Interviewer: The target is the Vibrio UPF0319 protein BSQ33_17160: MNISKALSFTSMILLSGSAMASVTIDLPEAVDVLVANGGKADISSGGFFSSQRKLQLEDGLQQIVFRYEPFFQEGKDNIGVESDVTIAVFNASDAELTLQVPQYRSSREAREHISQMQWSFTNQDGQKIPVTQDKLLKDGIQFGRNYYTEVSVYNQSGKVASVPEYAPQSGLSAKTIPARSLKSSSQTKASASTAETMLHYWYEQADAKTRSRFKQFINQQ

The starting minibinder is: QSFFAGGEMSPEEAEEMHETLKEIARTAPPEIARFLMEGARYFRQKLFGEEQREAFMMVLAEYLKSQ

Predicted complex (target, then binder):
Amino acid sequence: MNISKALSFTSMILLSGSAMASVTIDLPEAVDVLVANGGKADISSGGFFSSQRKLQLEDGLQQIVFRYEPFFQEGKDNIGVESDVTIAVFNASDAELTLQVPQYRSSREAREHISQMQWSFTNQDGQKIPVTQDKLLKDGIQFGRNYYTEVSVYNQSGKVASVPEYAPQSGLSAKTIPARSLKSSSQTKASASTAETMLHYWYEQADAKTRSRFKQFINQQ
Amino acid sequence: QSFFAGGEMSPEEAEEMHETLKEIARTAPPEIARFLMEGARYFRQKLFGEEQREAFMMVLAEYLKSQ
């Protein structure tokens, strides 16, 4: 084997900067991708506090499972309103897409409309991508949902957005026991309020070099 | 403690952490709430590497302790 040819081939690949993902989807801040093509979502970002997140996908048939949860600051409270979990199936290749979700002015408006929200994937020309969609609804009261298991079951159901080849065998049993002990601990609000103020104070008091080291430490962890 | 020290967090544990951080963020000042909610999204989407998760939890612990 000629080492000179191998190095040249590697250099050409690196120089071309070949598409690491053939399809990308720009994600709004309040959208969580729960499952992508039967597995963990491959999301790139500029860092922990970056406002830009991109879902990375290969060309072809896509199944994206997501939830929209806008937050509203109302008085001293931060109120989140969750959509239903959406399953979206579509074809895309060599595309840069944006997930479009409605903007609500208040938690009241969101609560009234979010269950029937209109959303879309749009290409760079602003054209909507045809999508087959369904909802991944809770089955009764669930304590600590496992979306991978739920999607695997959904993909075996024959429902409109199922993709059988994205139904990997889940090793997890249907765990319905609540993990409420952490929620109970987090209810001690007096501590949280003081600690929140300190975190804000530390970050705002730090000089630029210290902020940079802090961000680097967090991002490298 | 197992959520922060160990290897892979189960999907159920990640969802529980998301709900916990959301509850803490409910009454936080805006910048703190943003920090907590970004972490909550990372847990739900399983975006943390192990070291990043530990760093987030260390900062959260210092926050909660400092009152």

All structures and outcomes here are computed, and none is confirmed by experiment.

What does the binder substitution R26Y do?

Designer: R26, in helix 1, hydrogen bonds through its backbone to target N78. Tyrosine is predicted to weaken binding. The design has no reliable pose, and the old backbone contacts don't explain why the side chain matters.

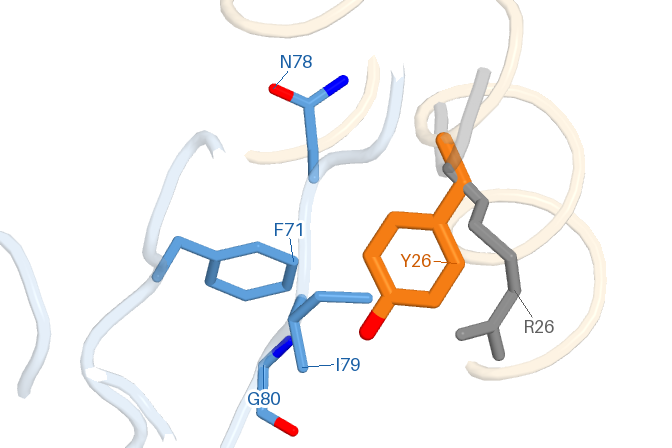
R26Y overlaid on the earlier pose near target F71 and N78, with the old side chain gray, the new one orange and target residues blue. Dashes in these pictures mark polar contacts in a single prediction; the text follows the consensus of the predictions, so the two can differ.

Interviewer: What about L47F?

Designer: L47 sits in a loop against target I43. This design ranks about level with the start, which remains the current lead. The phenylalanine meets target D42 in a shifted pose, and added contacts with target A195, W202 and Q205 bring no net gain.

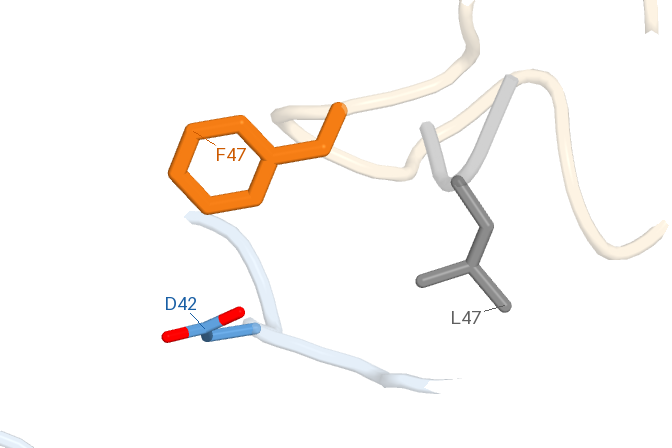
L47F in the new pose, beside target D42.

Interviewer: And A28T?

Designer: The backbone of this loop alanine hydrogen bonds to target N78. Threonine is predicted to destabilize the complex. The binder's placement becomes uncertain, perhaps because a branched side chain suits this turn poorly.

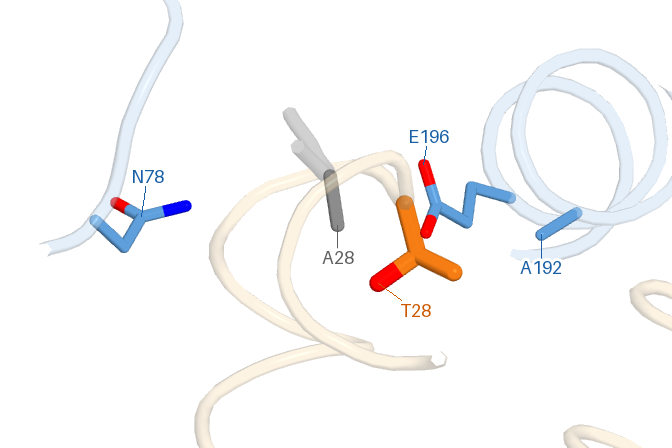
A28T overlaid on the earlier pose near target N78, A192 and E196.

Interviewer: How does Y42K fare?

Designer: Y42, in helix 2, lies against target F48 and hydrogen bonds to target S45 and the G47 backbone. The design ranks lower. No clear pose emerges, but lysine probably cannot replace a ring that both packs and positions a hydroxyl.

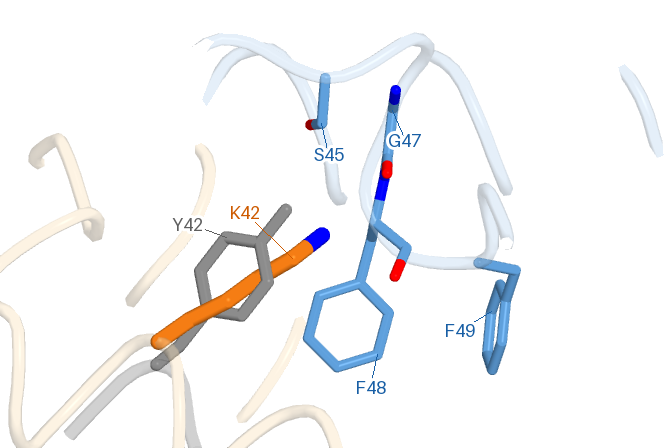
Y42K overlaid on the earlier pose near target S45, G47 and F48.

Interviewer: And the pair Y42K/Q52E?

Designer: Alongside the same tyrosine, this replaces Q52 in helix 3, which has no consistent target contact. Binding is predicted to weaken relative to the start. The pose is unresolved, and losing the tyrosine seems explanation enough.

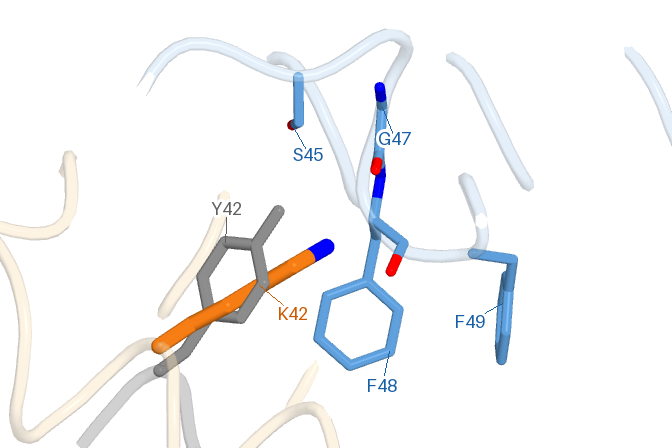
Y42K from the paired design, overlaid on the earlier pose near target S45, G47 and F48.

Interviewer: What happens with R53E?

Designer: The binder's R53, in helix 3, makes no lasting contact with the target. The ranking is essentially unchanged. The pose moves, but glutamate finds no partner either, which may be why both charges are tolerated.

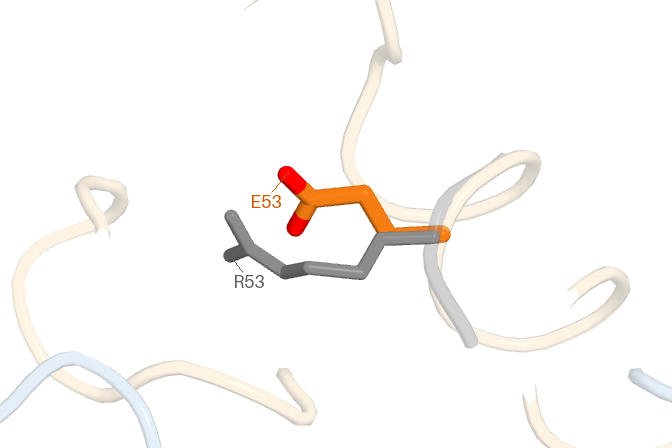
R53E in the new pose, with no target residue close enough to draw.

Interviewer: And I24L?

Designer: I24, in helix 1, also lacks a regular target partner. Leucine is predicted to destabilize the complex. There is no dependable pose, and the contacts leave this result unexplained.

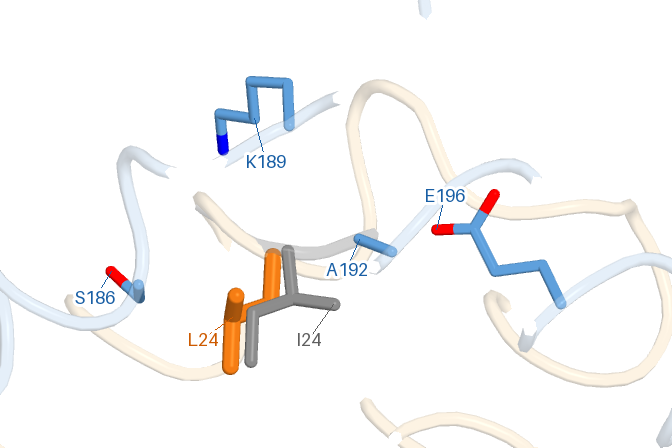
I24L overlaid on the earlier pose near target K189, A192 and E196.

Interviewer: What does A25N/E51K do?

Designer: A25, in helix 1, makes a backbone hydrogen bond to target N78, while E51, in helix 3, has no persistent contact. The design ranks lower. Its pose is uncertain. Asparagine may unsettle the helix, but the two substitutions cannot be separated.

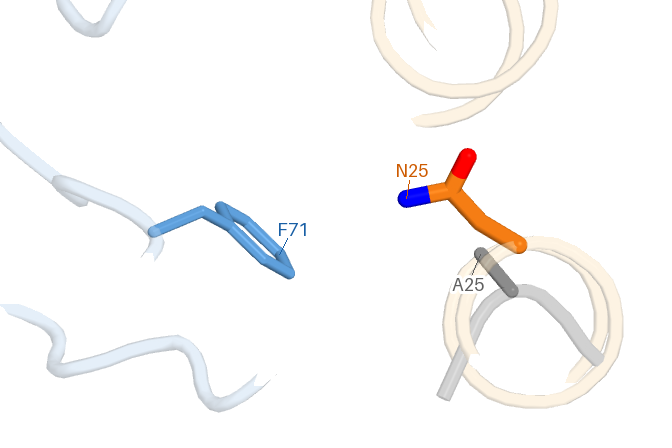
A25N overlaid on the earlier pose near target F71.

Interviewer: How about R41N?

Designer: R41, in helix 2, forms a salt bridge with target D32. Asparagine is predicted to weaken binding greatly. The binder cannot be placed reliably, and a short, neutral side chain probably leaves that acidic patch without a needed partner.

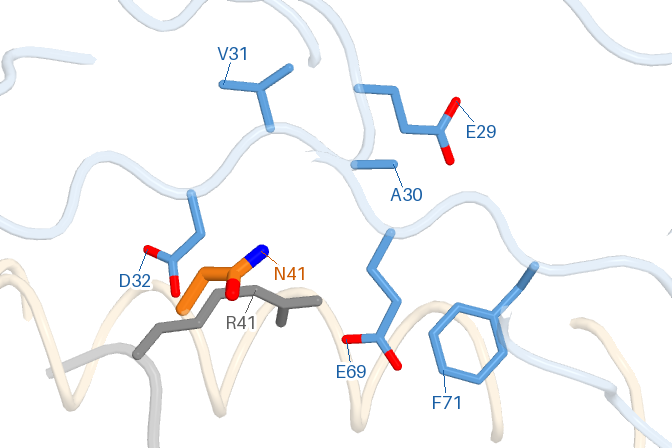
R41N near target E29, D32 and E69.

Interviewer: And E15R?

Designer: E15, in helix 1, rests against target Y147 and hydrogen bonds to it. This design ranks far lower, so the start is still the current lead. No trustworthy pose results. Arginine may lose that bond and bring positive charge too near target R67 and R145.

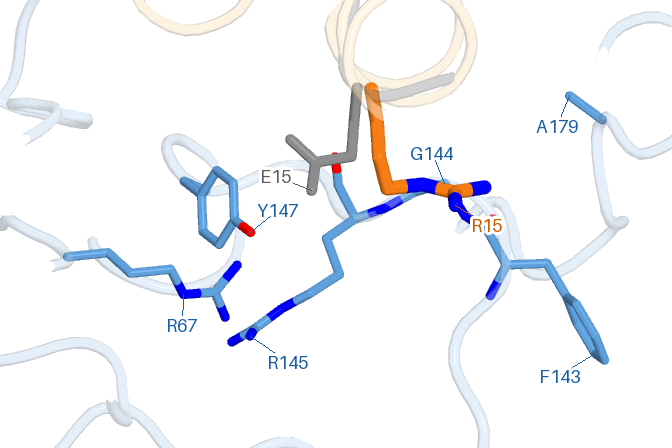
E15R overlaid on the earlier pose near target R67, R145 and Y147.

Interviewer: What about E38Q?

Designer: E38, in helix 2, touches target F48 and lies near the similarly charged target E29. Glutamine is predicted to strengthen binding greatly, and this design becomes the current lead. In a shifted pose, Q38 keeps the packing and hydrogen bonds to the backbone of target F48 and S50, while binder R41 gains a salt bridge with target E29. The amide likely removes a repulsion and supplies hydrogen bond donors with little change in size.

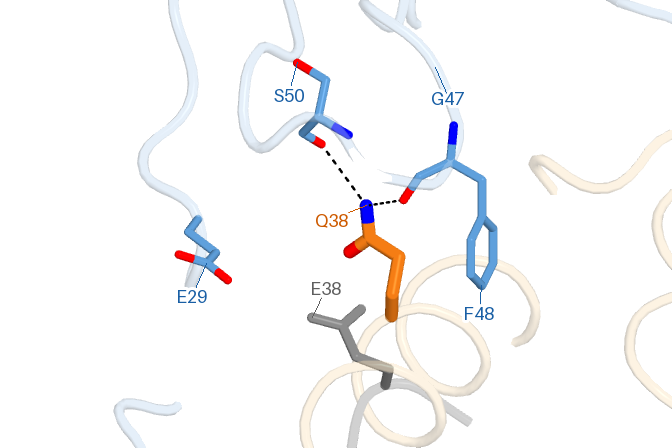
E38Q near target E29, F48 and S50.

Interviewer: With Q38 in place, what does F35V do?

Designer: F35, in helix 2, lies against target F48. Valine is predicted to destabilize the complex severely. The pose is unclear, plausibly because valine is too small to fill the space among the target's hydrophobic side chains.

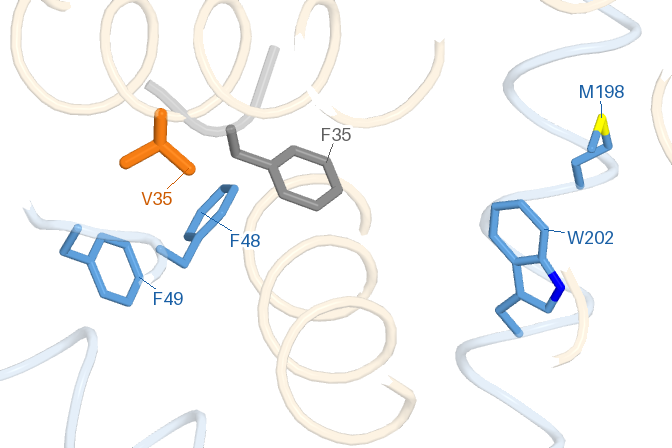
F35V near target F48, F49, M198 and W202.

Interviewer: And E12S/R44Y?

Designer: E12, in helix 1, touches target G144 and hydrogen bonds to target N146. R44, in helix 2, contacts target L34 and forms salt bridges with target D32 and E69, close to target R67. The design ranks far below the current lead. It has no settled pose. Lost polar contacts are a likely cause, though either substitution could be responsible.

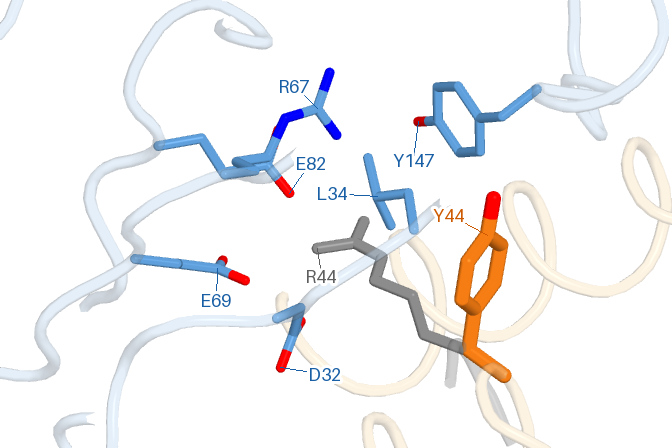
R44Y overlaid on the earlier pose near target D32, L34, R67 and E69.

Interviewer: What about Q52E without the lysine at 42?

Designer: In the current lead, Q52 only grazes target F48. Glutamate is predicted to stabilize the complex, making E38Q/Q52E the current lead. E52 has the same faint contact, the pose shifts, and binder K22 stops packing against target E69. These contacts don't account for the gain.

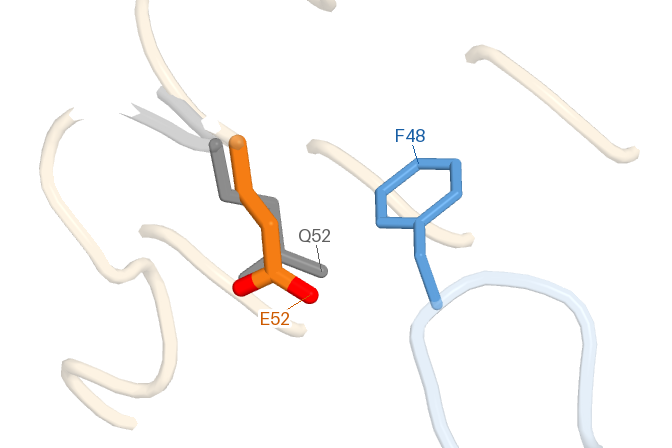
Q52E in the new pose, near target F48.

Interviewer: How does E19R/K46G fare?

Designer: E19, in helix 1, sits near the negative charge of target E82, and the loop residue K46 leans on target K40. The design ranks higher, and both substitutions join the current lead. R19 has no fixed partner, while the G46 backbone hydrogen bonds to target K40. As the pose adjusts, binder E16 meets target F143, binder E62 meets target W202, and binder Q45 leaves target I43. Each substitution may relieve a repulsion between like charges, but neither can be credited alone.

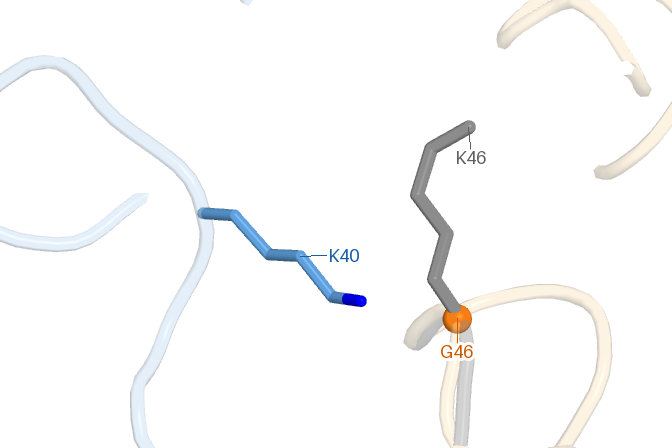
K46G in the new pose, beside target K40.

Interviewer: What happens with Y42R?

Designer: Y42 now hydrogen bonds to target S45 and the backbone of target G47 and F48, and still packs against that phenylalanine. Arginine is predicted to weaken binding sharply. It keeps those local contacts, but the pose shifts. The binder gains contacts with target M198 and Y201, yet loses packing against target F143 and backbone hydrogen bonds to target N78 and Y201. The rigid ring may help orient the whole binder.

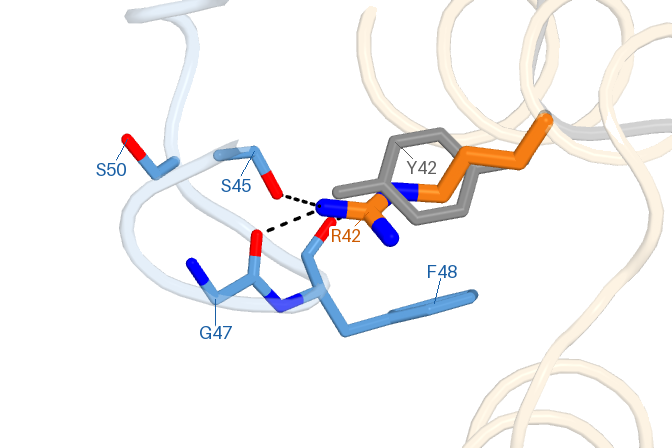
Y42R in the new pose, near target S45, G47 and F48.

Interviewer: And P30A?

Designer: P30, early in helix 2, rests on target Q73. Predicted binding is about the same, and the current lead stays. Alanine just brushes target Q73 and N78, suggesting that the proline's packing contributes little.

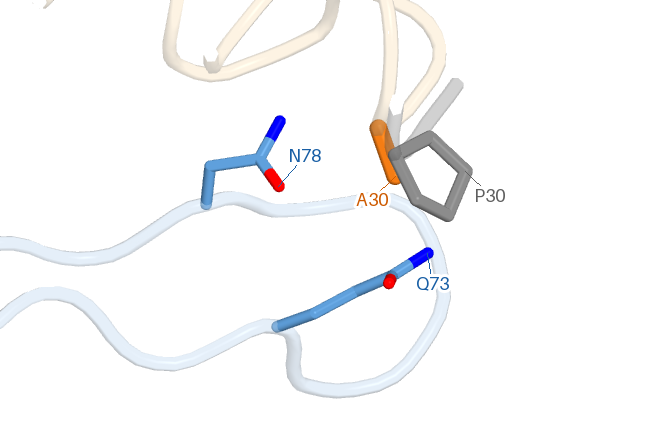
P30A near target Q73 and N78.

Interviewer: What does E52L do?

Designer: In the current lead, E52 touches target S191 and T194 and hydrogen bonds to the latter. The design ranks about equally, so glutamate stays. Leucine settles against target F48 in a shifted pose, while contacts with target Y201 and W202 are lost elsewhere. The new packing may offset those losses.

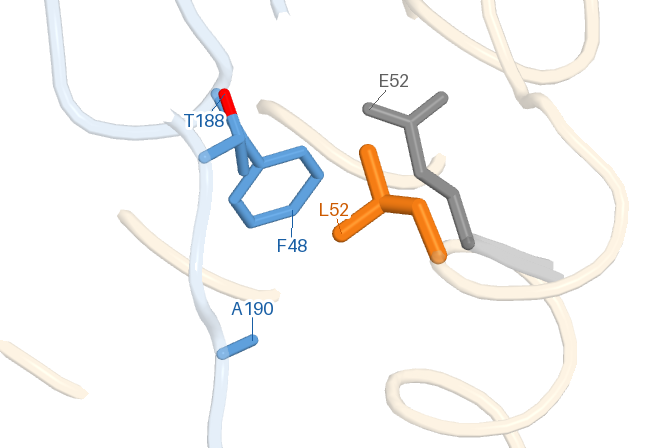
E52L in the new pose, near target F48, T188 and A190.

Interviewer: Which design ranks highest overall?

Designer: E19R/E38Q/K46G/Q52E, which ranks far above the start and has a confidently predicted interface. Its sequence is: QSFFAGGEMSPEEAEEMHRTLKEIARTAPPEIARFLMQGARYFRQGLFGEEEREAFMMVLAEYLKSQ

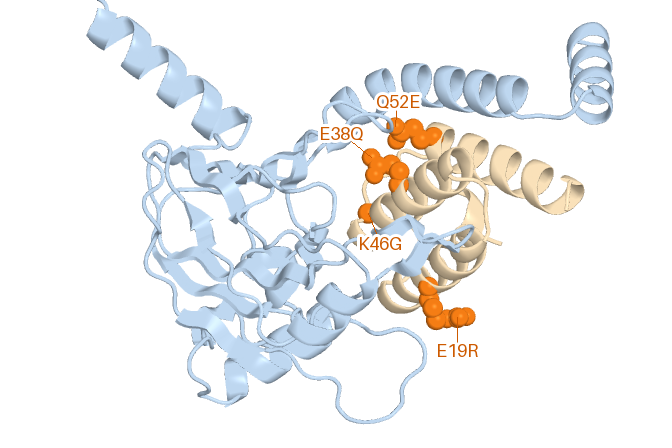
The final complex, with the target pale blue, the binder pale orange and the side chains changed by E19R/E38Q/K46G/Q52E as orange spheres.

Interviewer: What does this target want from a binder?

Designer: The predictions favor aromatic side chains around target F48, with phenylalanine at binder position 35 and tyrosine at 42. Beside them, they favor a neutral hydrogen bond donor, glutamine, at 38, and arginine at 41 facing target E29 and D32. On helix 1, they favor glutamate at 15 against target Y147.

In the final model, binder K22 and R44 also pair with target acids, and E12 bonds to target N146, although 22 is never varied and 12 and 44 change only together. Arginine at 19 and glycine at 46 are favored as a pair. Position 52 accepts glutamate or leucine, and 30, 47 and 53 each tolerate the one substitution tried.

The predictions argue against an acid beside target E29, a small side chain at 35, a short neutral one at 41, and arginine at 15 or either lysine or arginine at 42. They also favor keeping binder positions 24, 25, 26 and 28, the stretch whose backbone holds target N78, since every design altering them ranks lower.